Antibody Fv variants against a CHAD domain-containing protein

The target was a CHAD domain-containing protein from Methanobacteriales: MIKMRLDYYYKLIKEVEDLEIDTSTPSKLRKTLIELKRKKRILKRLKKKVVEDIRDIEVGYLIKRIAIRREIEDYEANPSLLKKLAGKDSHTLRLKVLKKIEKDREARIKPYNEIREKINKLINDIDEIIKQPSKGRI

The starting Fv, numbered sequentially along each chain, was: VH: EVQLVQSGAEVKKPGSSVKVSCKASGGTLRFYYVSWVRQAPGQGLEWMGGILVSSGSANYAQKFQGRVTITADESTSTAYMELSSLRSEDTAVYYCARSGFILNGPLIWGQGTLVTVSS VL: NFMLTQPHSVSESPGKTVTISCTRSSGSIGIDYVYWYQQRPGSAPTTVIYRYNKRPSGVPDRFSGSIDSSSNSASLTISGLKTEDEADYYCQSADTLLGRWVFGGGTKLTVL

Folding the sequences together gives this model.
């Protein structure tokens, strides 16, 4: 599921990037600028979907972290549980689980953040390309 | 057809600066990214930096940060690369290149400019 | 931030096929297009493949490009090798996030 969704985003970004700028005639320049504006609209829609995915992932990890913190609180209230036989108390084990969850979250979020930043860069570059040269103030 | 024509070969002393020009003939740079790539004798291609001409925004390779300045003049369709505090290891052929879309790789290369740094 | 790794040299006989690899160290090979450049001795580089697998006008169809997501690599394939194909070959990608270009170290192709 995650791999298929990231591959979908990579594919869409490449389709946006697959624009050849052609300034050889006034007609071709106009078509290039129209296509750049269309690509920008696609990128904005894509960014919304990526941001929604990031939010969904973050909420999932927040729920996992809250559940583990409640287990830690319960253990702190009654530390005599049988897990002491492993040479480490259950509290230490749960703290390791929280660190693992955070590492998993970082790894899962990283490619989505990279895609969002690439989309931001592309939008900014398109805006700079289509913007008219600076003029003096009236 | 668009060509990138670079300024001529230069011989420089250590500690000086060099400014190489790259002019688009038969086209414009306004809509394009222009990069500078150098090649020391017997070595590979090394990216130095580049500029999105319409914004004037330049990015530099970390190795050259602080020594290289890349600029462009839209009205003359010319990009420039200035490298300061020259050393003998800066002896190389310097290429400009124009990309097809923003940060994509170049389809068009300049002919190269030999810069020799010697005392 | 990533690197592109190429073999230092490859060799093959005229009429045969050679493949030059370009392996990306981090991030998917599919996120940033790969370009291939040919450089004959004493000459400026010329583009032989753009956007993974497309040929500029004038480049023979015996030059082809591909990617393989499982090895995280791109490949330049030259079939029907000719002596004029003897050159240095470089792969390149852009790191769009950092606004940088990354070149492979280059591969010397010898046609024996």

All structures and binding effects described here were computed, not measured.

The first step was heavy-chain F31Y in CDR-H1, where Phe31 lay against target Thr23, Leu29 and Ile129. The variant was predicted to bind more tightly and became the parent sequence. Tyr31 still touched Thr23 and Leu29. A hydroxylated ring may suit this partly polar patch, but no new contact explained the gain.

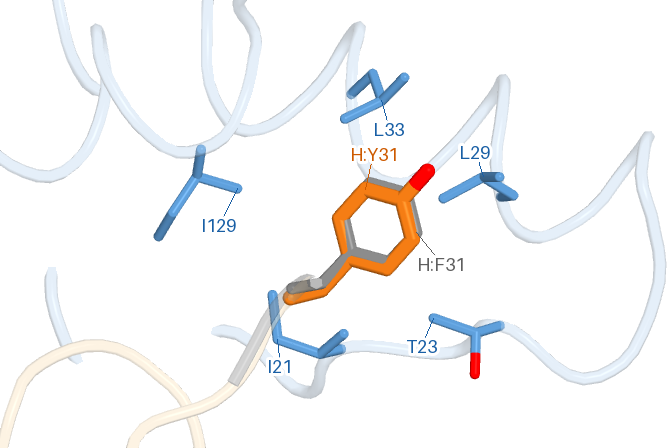
Heavy-chain F31Y, with the old side chain gray, the new one orange, and target Thr23, Leu29 and Ile129 blue. Throughout, dashed lines are the polar contacts of just the one model drawn; only those that persist from model to model count as bonds in the text.

Heavy-chain L52D replaced a CDR-H2 leucine that rested against target Asp125 and Ile129. Predicted affinity was far lower, and the parent sequence was kept. The complex could not be modelled reliably. A carboxylate here would probably lose nonpolar contact and be repelled by target Asp125 and Glu128.

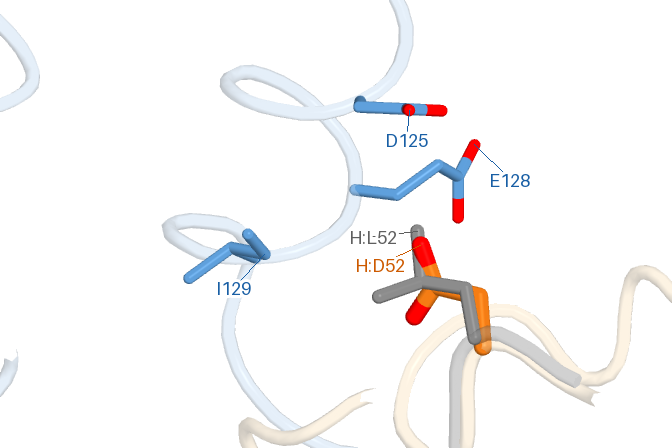
Heavy-chain L52D, overlaid on the parent pose beside target Asp125, Glu128 and Ile129.

In CDR-L2, light-chain Y52D changed a tyrosine that leaned on target Lys14. The mutation was computed to be favorable and was carried forward. Asp52 formed a salt bridge with Lys14, and light-chain Lys54 gained one with target Asp18. These charge pairs apparently outweighed the hydrogen bonds lost from light-chain Ile31 to target Lys14 and from light-chain Tyr50 to target Glu20.

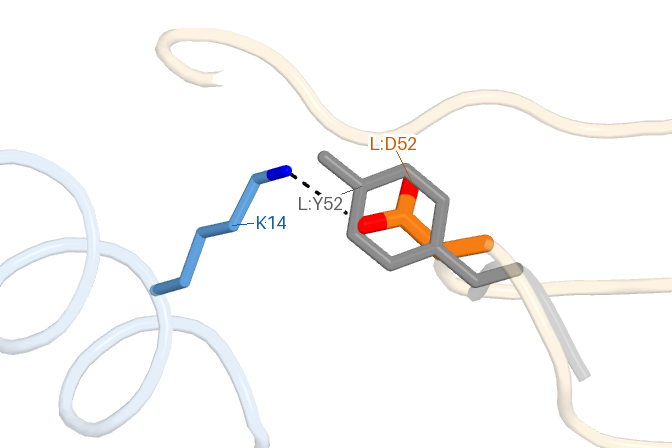
Light-chain Y52D with target Lys14.

Light-chain R51Y altered the neighboring arginine, which formed a salt bridge with target Asp18 and a hydrogen bond to the Leu19 backbone. It was expected to reduce affinity sharply and was dropped. No dependable binding geometry emerged. The acidic target loop likely needed the positive charge and hydrogen-bond donors of arginine.

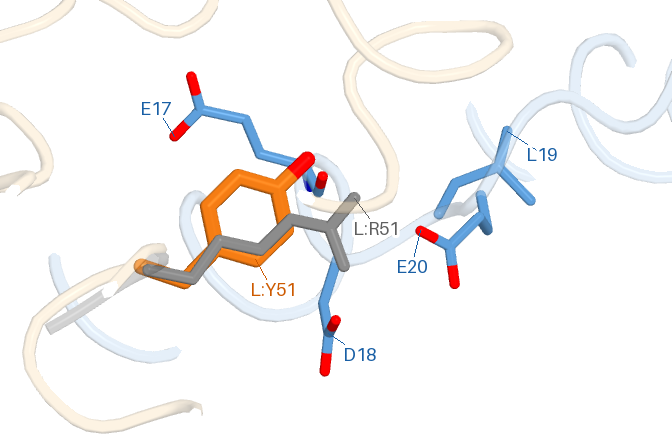
Light-chain R51Y, overlaid on the parent pose near target Asp18, Leu19 and Glu20.

The next step, heavy-chain I102R, changed a CDR-H3 isoleucine in contact with target Asp125 and Ile129. This variant was predicted to bind more weakly, so Ile102 stayed. Arg102 paired with Asp125 but came close to the positive target Lys121, while heavy-chain Phe101 lost contact with target Leu19 and Ile21. Repulsion and disturbed packing may have cost more than the salt bridge returned.

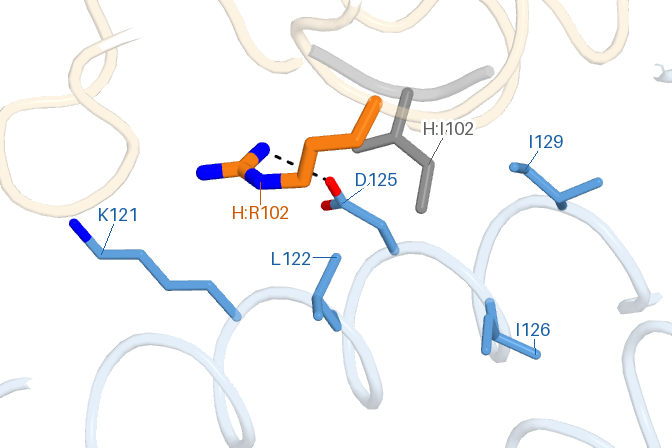
Heavy-chain I102R with target Lys121, Asp125 and Ile129.

Heavy-chain I102T put a smaller residue in place of the same isoleucine, beside target Asp125 and Ile129. Predicted affinity was about the same, and the parent sequence stood. Thr102 touched target Leu122 instead, and heavy-chain Tyr33 gained hydrogen bonds to target Lys121 and Asp125. Threonine shares isoleucine's branch at the beta carbon, which may explain the tolerance.

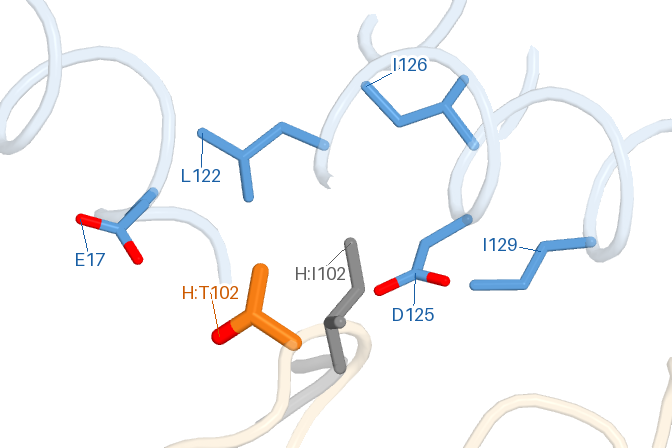
Heavy-chain I102T with target Leu122, Asp125 and Ile129.

Light-chain I31R replaced a CDR-L1 residue that touched target Tyr10 and Lys118 and hydrogen-bonded to that lysine through its backbone. The mutation was computed to be neutral and was not retained. Arg31 kept only the Tyr10 contact, while light-chain Ser28 and Thr96 drew away from target Tyr10 and Lys121, respectively. The contacts did not explain why these losses mattered so little.

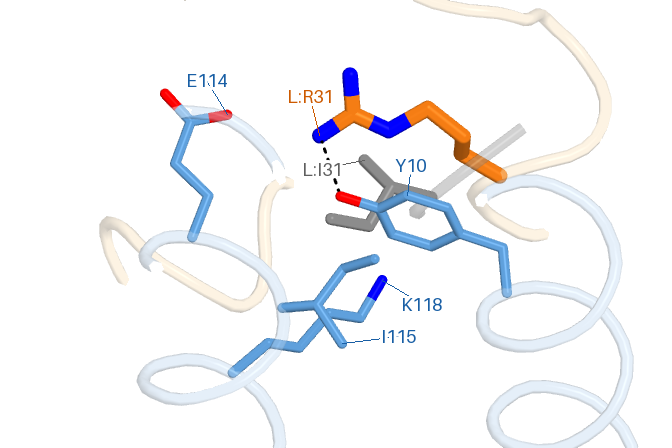
Light-chain I31R with target Tyr10, Glu114, Ile115 and Lys118.

With light-chain R51Q, glutamine replaced the arginine that engaged target Asp18 and the Leu19 backbone. The variant was predicted to bind far more weakly and was set aside. Its placement on the target was uncertain. Glutamine can donate hydrogen bonds but, like tyrosine, is uncharged, suggesting that arginine's charge and reach were what counted.

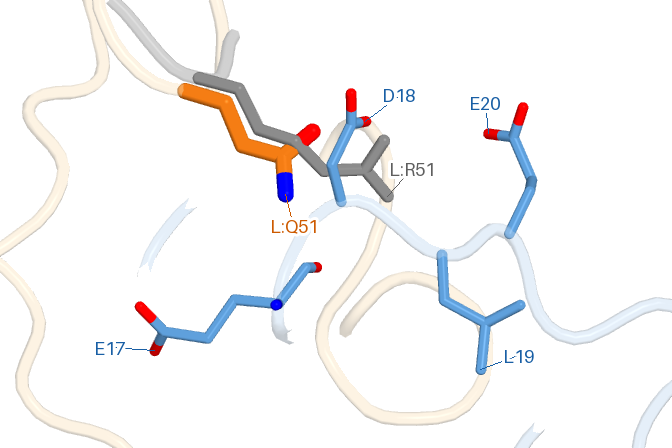
Light-chain R51Q, overlaid on the parent pose near target Asp18, Leu19 and Glu20.

Light-chain D32N changed a CDR-L1 aspartate that formed a salt bridge with target Lys118. Predicted affinity was higher, and the mutation joined the parent sequence. Asn32 held Lys118 through a hydrogen bond. Heavy-chain Leu52 shifted from target Asp125 and Ile129 to Glu128, and heavy-chain Phe101 from target Leu19 to Leu122 and Asp125. An amide sheds water more easily than a carboxylate, which may have helped, as may the repacking.

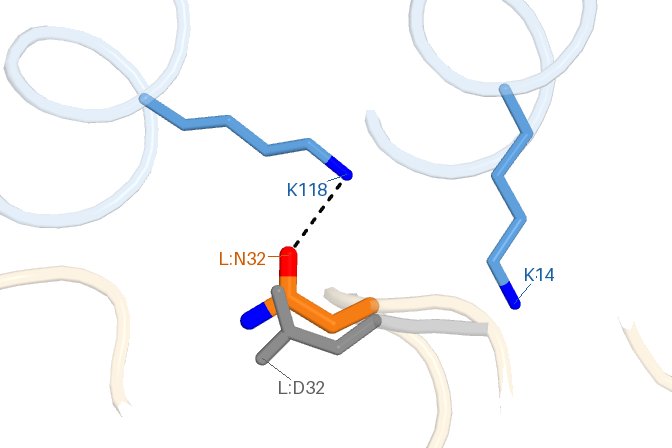
Light-chain D32N with target Lys14 and Lys118.

At the adjacent position, light-chain Y33H replaced a ring that lay along target Lys14 and Glu17 and hydrogen-bonded to the Lys14 backbone. Little change in affinity was predicted, and Tyr33 remained. His33 lost the hydrogen bond but touched both residues, so ring contact probably mattered more than the hydroxyl.

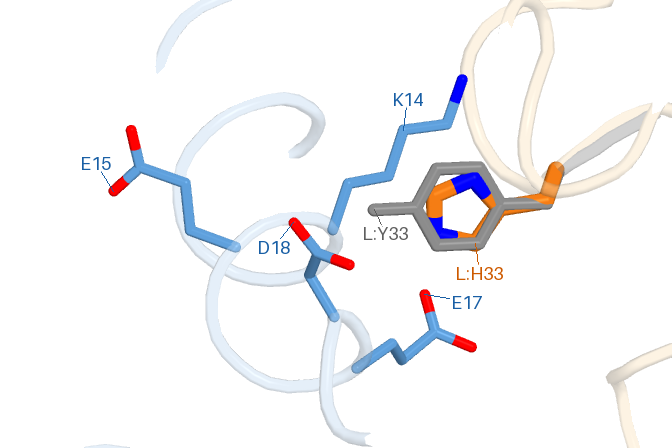
Light-chain Y33H with target Lys14 and Glu17.

Heavy-chain I102L revisited Ile102, which by now touched target Lys121 and Asp125 and hydrogen-bonded to Asp125 through its backbone. The mutation was computed to be unfavorable and was discarded. Leu102 met Asp125 and Ile129 without that bond, and heavy-chain Leu52 and Phe101 reverted to their contacts from before light-chain D32N. Alongside the arginine and threonine results, this suggested that beta branching mattered more here than hydrophobicity alone.

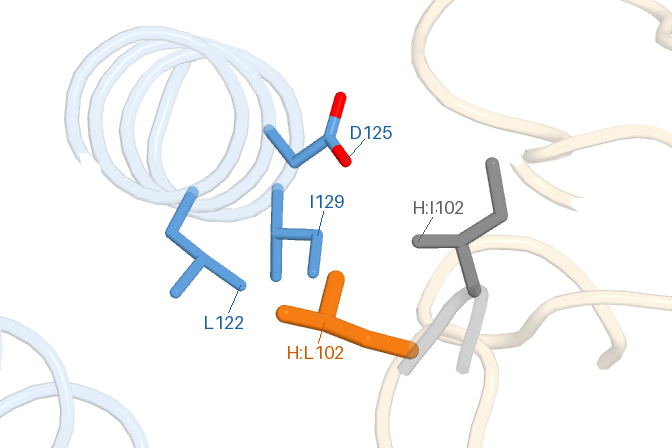
Heavy-chain I102L near target Leu122, Asp125 and Ile129, with the parent overlaid on the variant's pose.

In CDR-H1, heavy-chain T28F enlarged a residue touching target Thr23. The variant was predicted to bind about as tightly as the parent sequence, which was kept. Phe28 also reached only Thr23, so the ring apparently found little extra surface to cover.

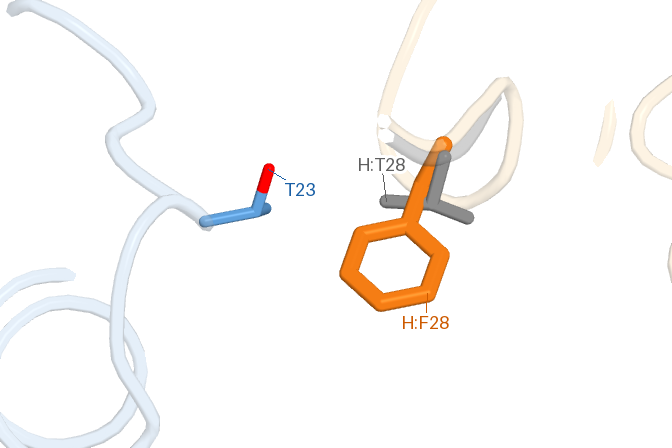
Heavy-chain T28F with target Thr23.

Heavy-chain N104R replaced a CDR-H3 asparagine that only grazed target Glu17. Computed affinity was essentially unchanged, and the mutation was left out. Arg104 made salt bridges with target Glu17 and Glu20 and hydrogen bonds to the Glu17 and Leu19 backbones. However, light-chain Lys54 lost its bridge to target Asp18, and heavy-chain Phe101 traded target Glu17 for Ile129. These shifts and the cost of desolvating charges may have cancelled the gains.

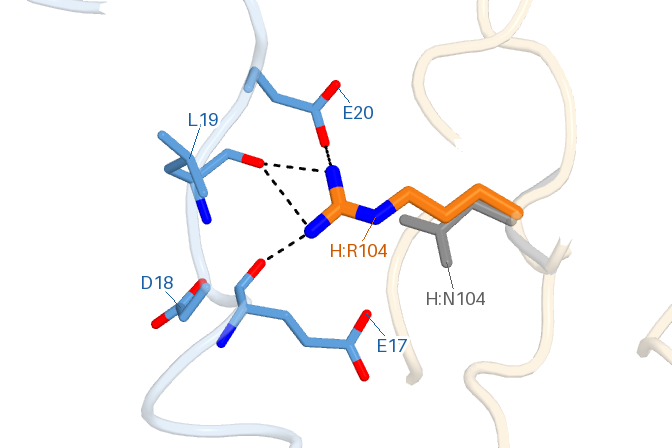
Heavy-chain N104R with target Glu17, Leu19 and Glu20.

Light-chain G30D added a side chain to a CDR-L1 glycine whose backbone hydrogen-bonded to target Lys14. It was expected to leave affinity much as it was, and Gly30 stayed. Asp30 preserved the bond and touched target Tyr10, but repulsion from nearby target Asp7 possibly offset that contact.

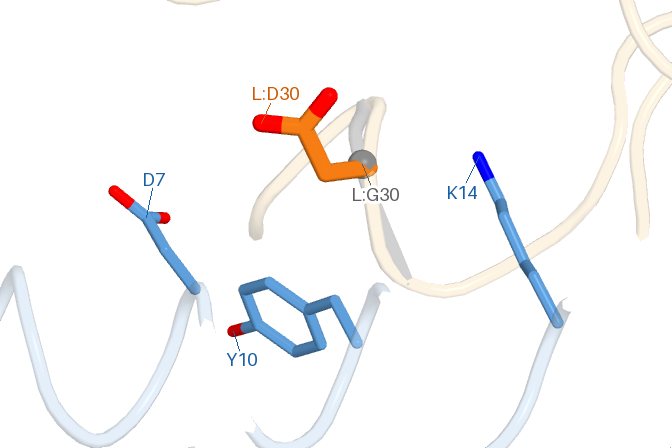
Light-chain G30D with target Asp7, Tyr10 and Lys14.

Light-chain K54R exchanged the CDR-L2 lysine paired with target Asp18. Predicted affinity held roughly level, so Lys54 was retained. Arg54 made the same salt bridge, suggesting that either positive side chain served.

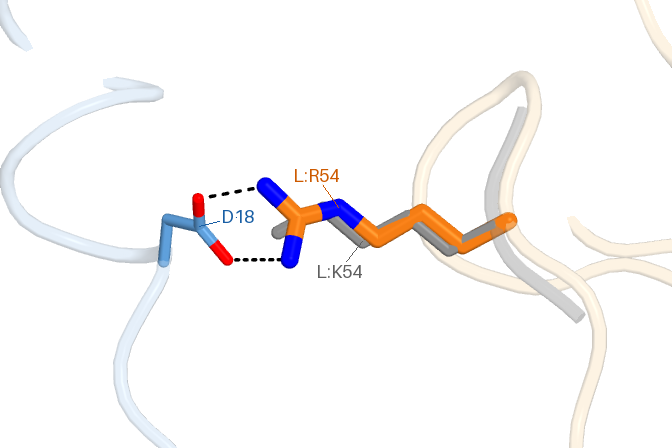
Light-chain K54R with target Asp18.

The best design carried heavy-chain F31Y and light-chain D32N/Y52D and was predicted to bind far more tightly than the starting Fv: VH: EVQLVQSGAEVKKPGSSVKVSCKASGGTLRYYYVSWVRQAPGQGLEWMGGILVSSGSANYAQKFQGRVTITADESTSTAYMELSSLRSEDTAVYYCARSGFILNGPLIWGQGTLVTVSS VL: NFMLTQPHSVSESPGKTVTISCTRSSGSIGINYVYWYQQRPGSAPTTVIYRDNKRPSGVPDRFSGSIDSSSNSASLTISGLKTEDEADYYCQSADTLLGRWVFGGGTKLTVL

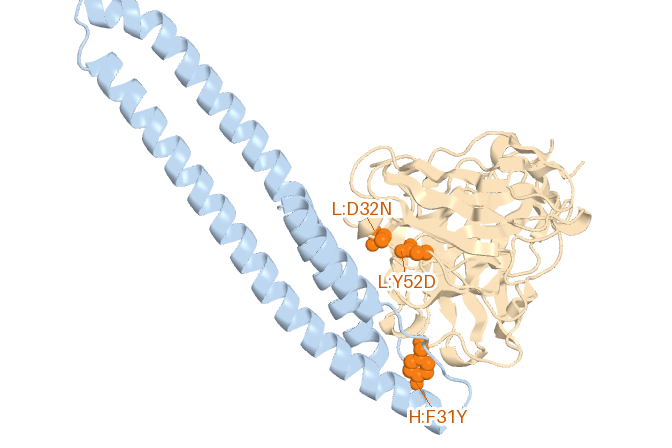
The whole final complex, with the target pale blue, the binder pale orange, and heavy-chain F31Y and light-chain D32N/Y52D as orange spheres.

On the light chain, the predictions favored Arg51 against the acidic target loop at Asp18 and Glu20, supported by lysine or arginine at position 54. They also favored an acidic light-chain residue 52 facing target Lys14 but a neutral amide at 32 facing target Lys118. On the heavy chain, they favored tyrosine at 31 over target Thr23, Leu29 and Ile129, nonpolar Leu52 beside the target helix bearing Asp125 and Glu128, and a beta-branched residue at 102. The changes to avoid were removing the charge of light-chain Arg51, placing an acid at heavy-chain 52, and putting arginine or leucine at heavy-chain 102. Extra bulk or additional salt bridges alone did not ensure higher predicted affinity.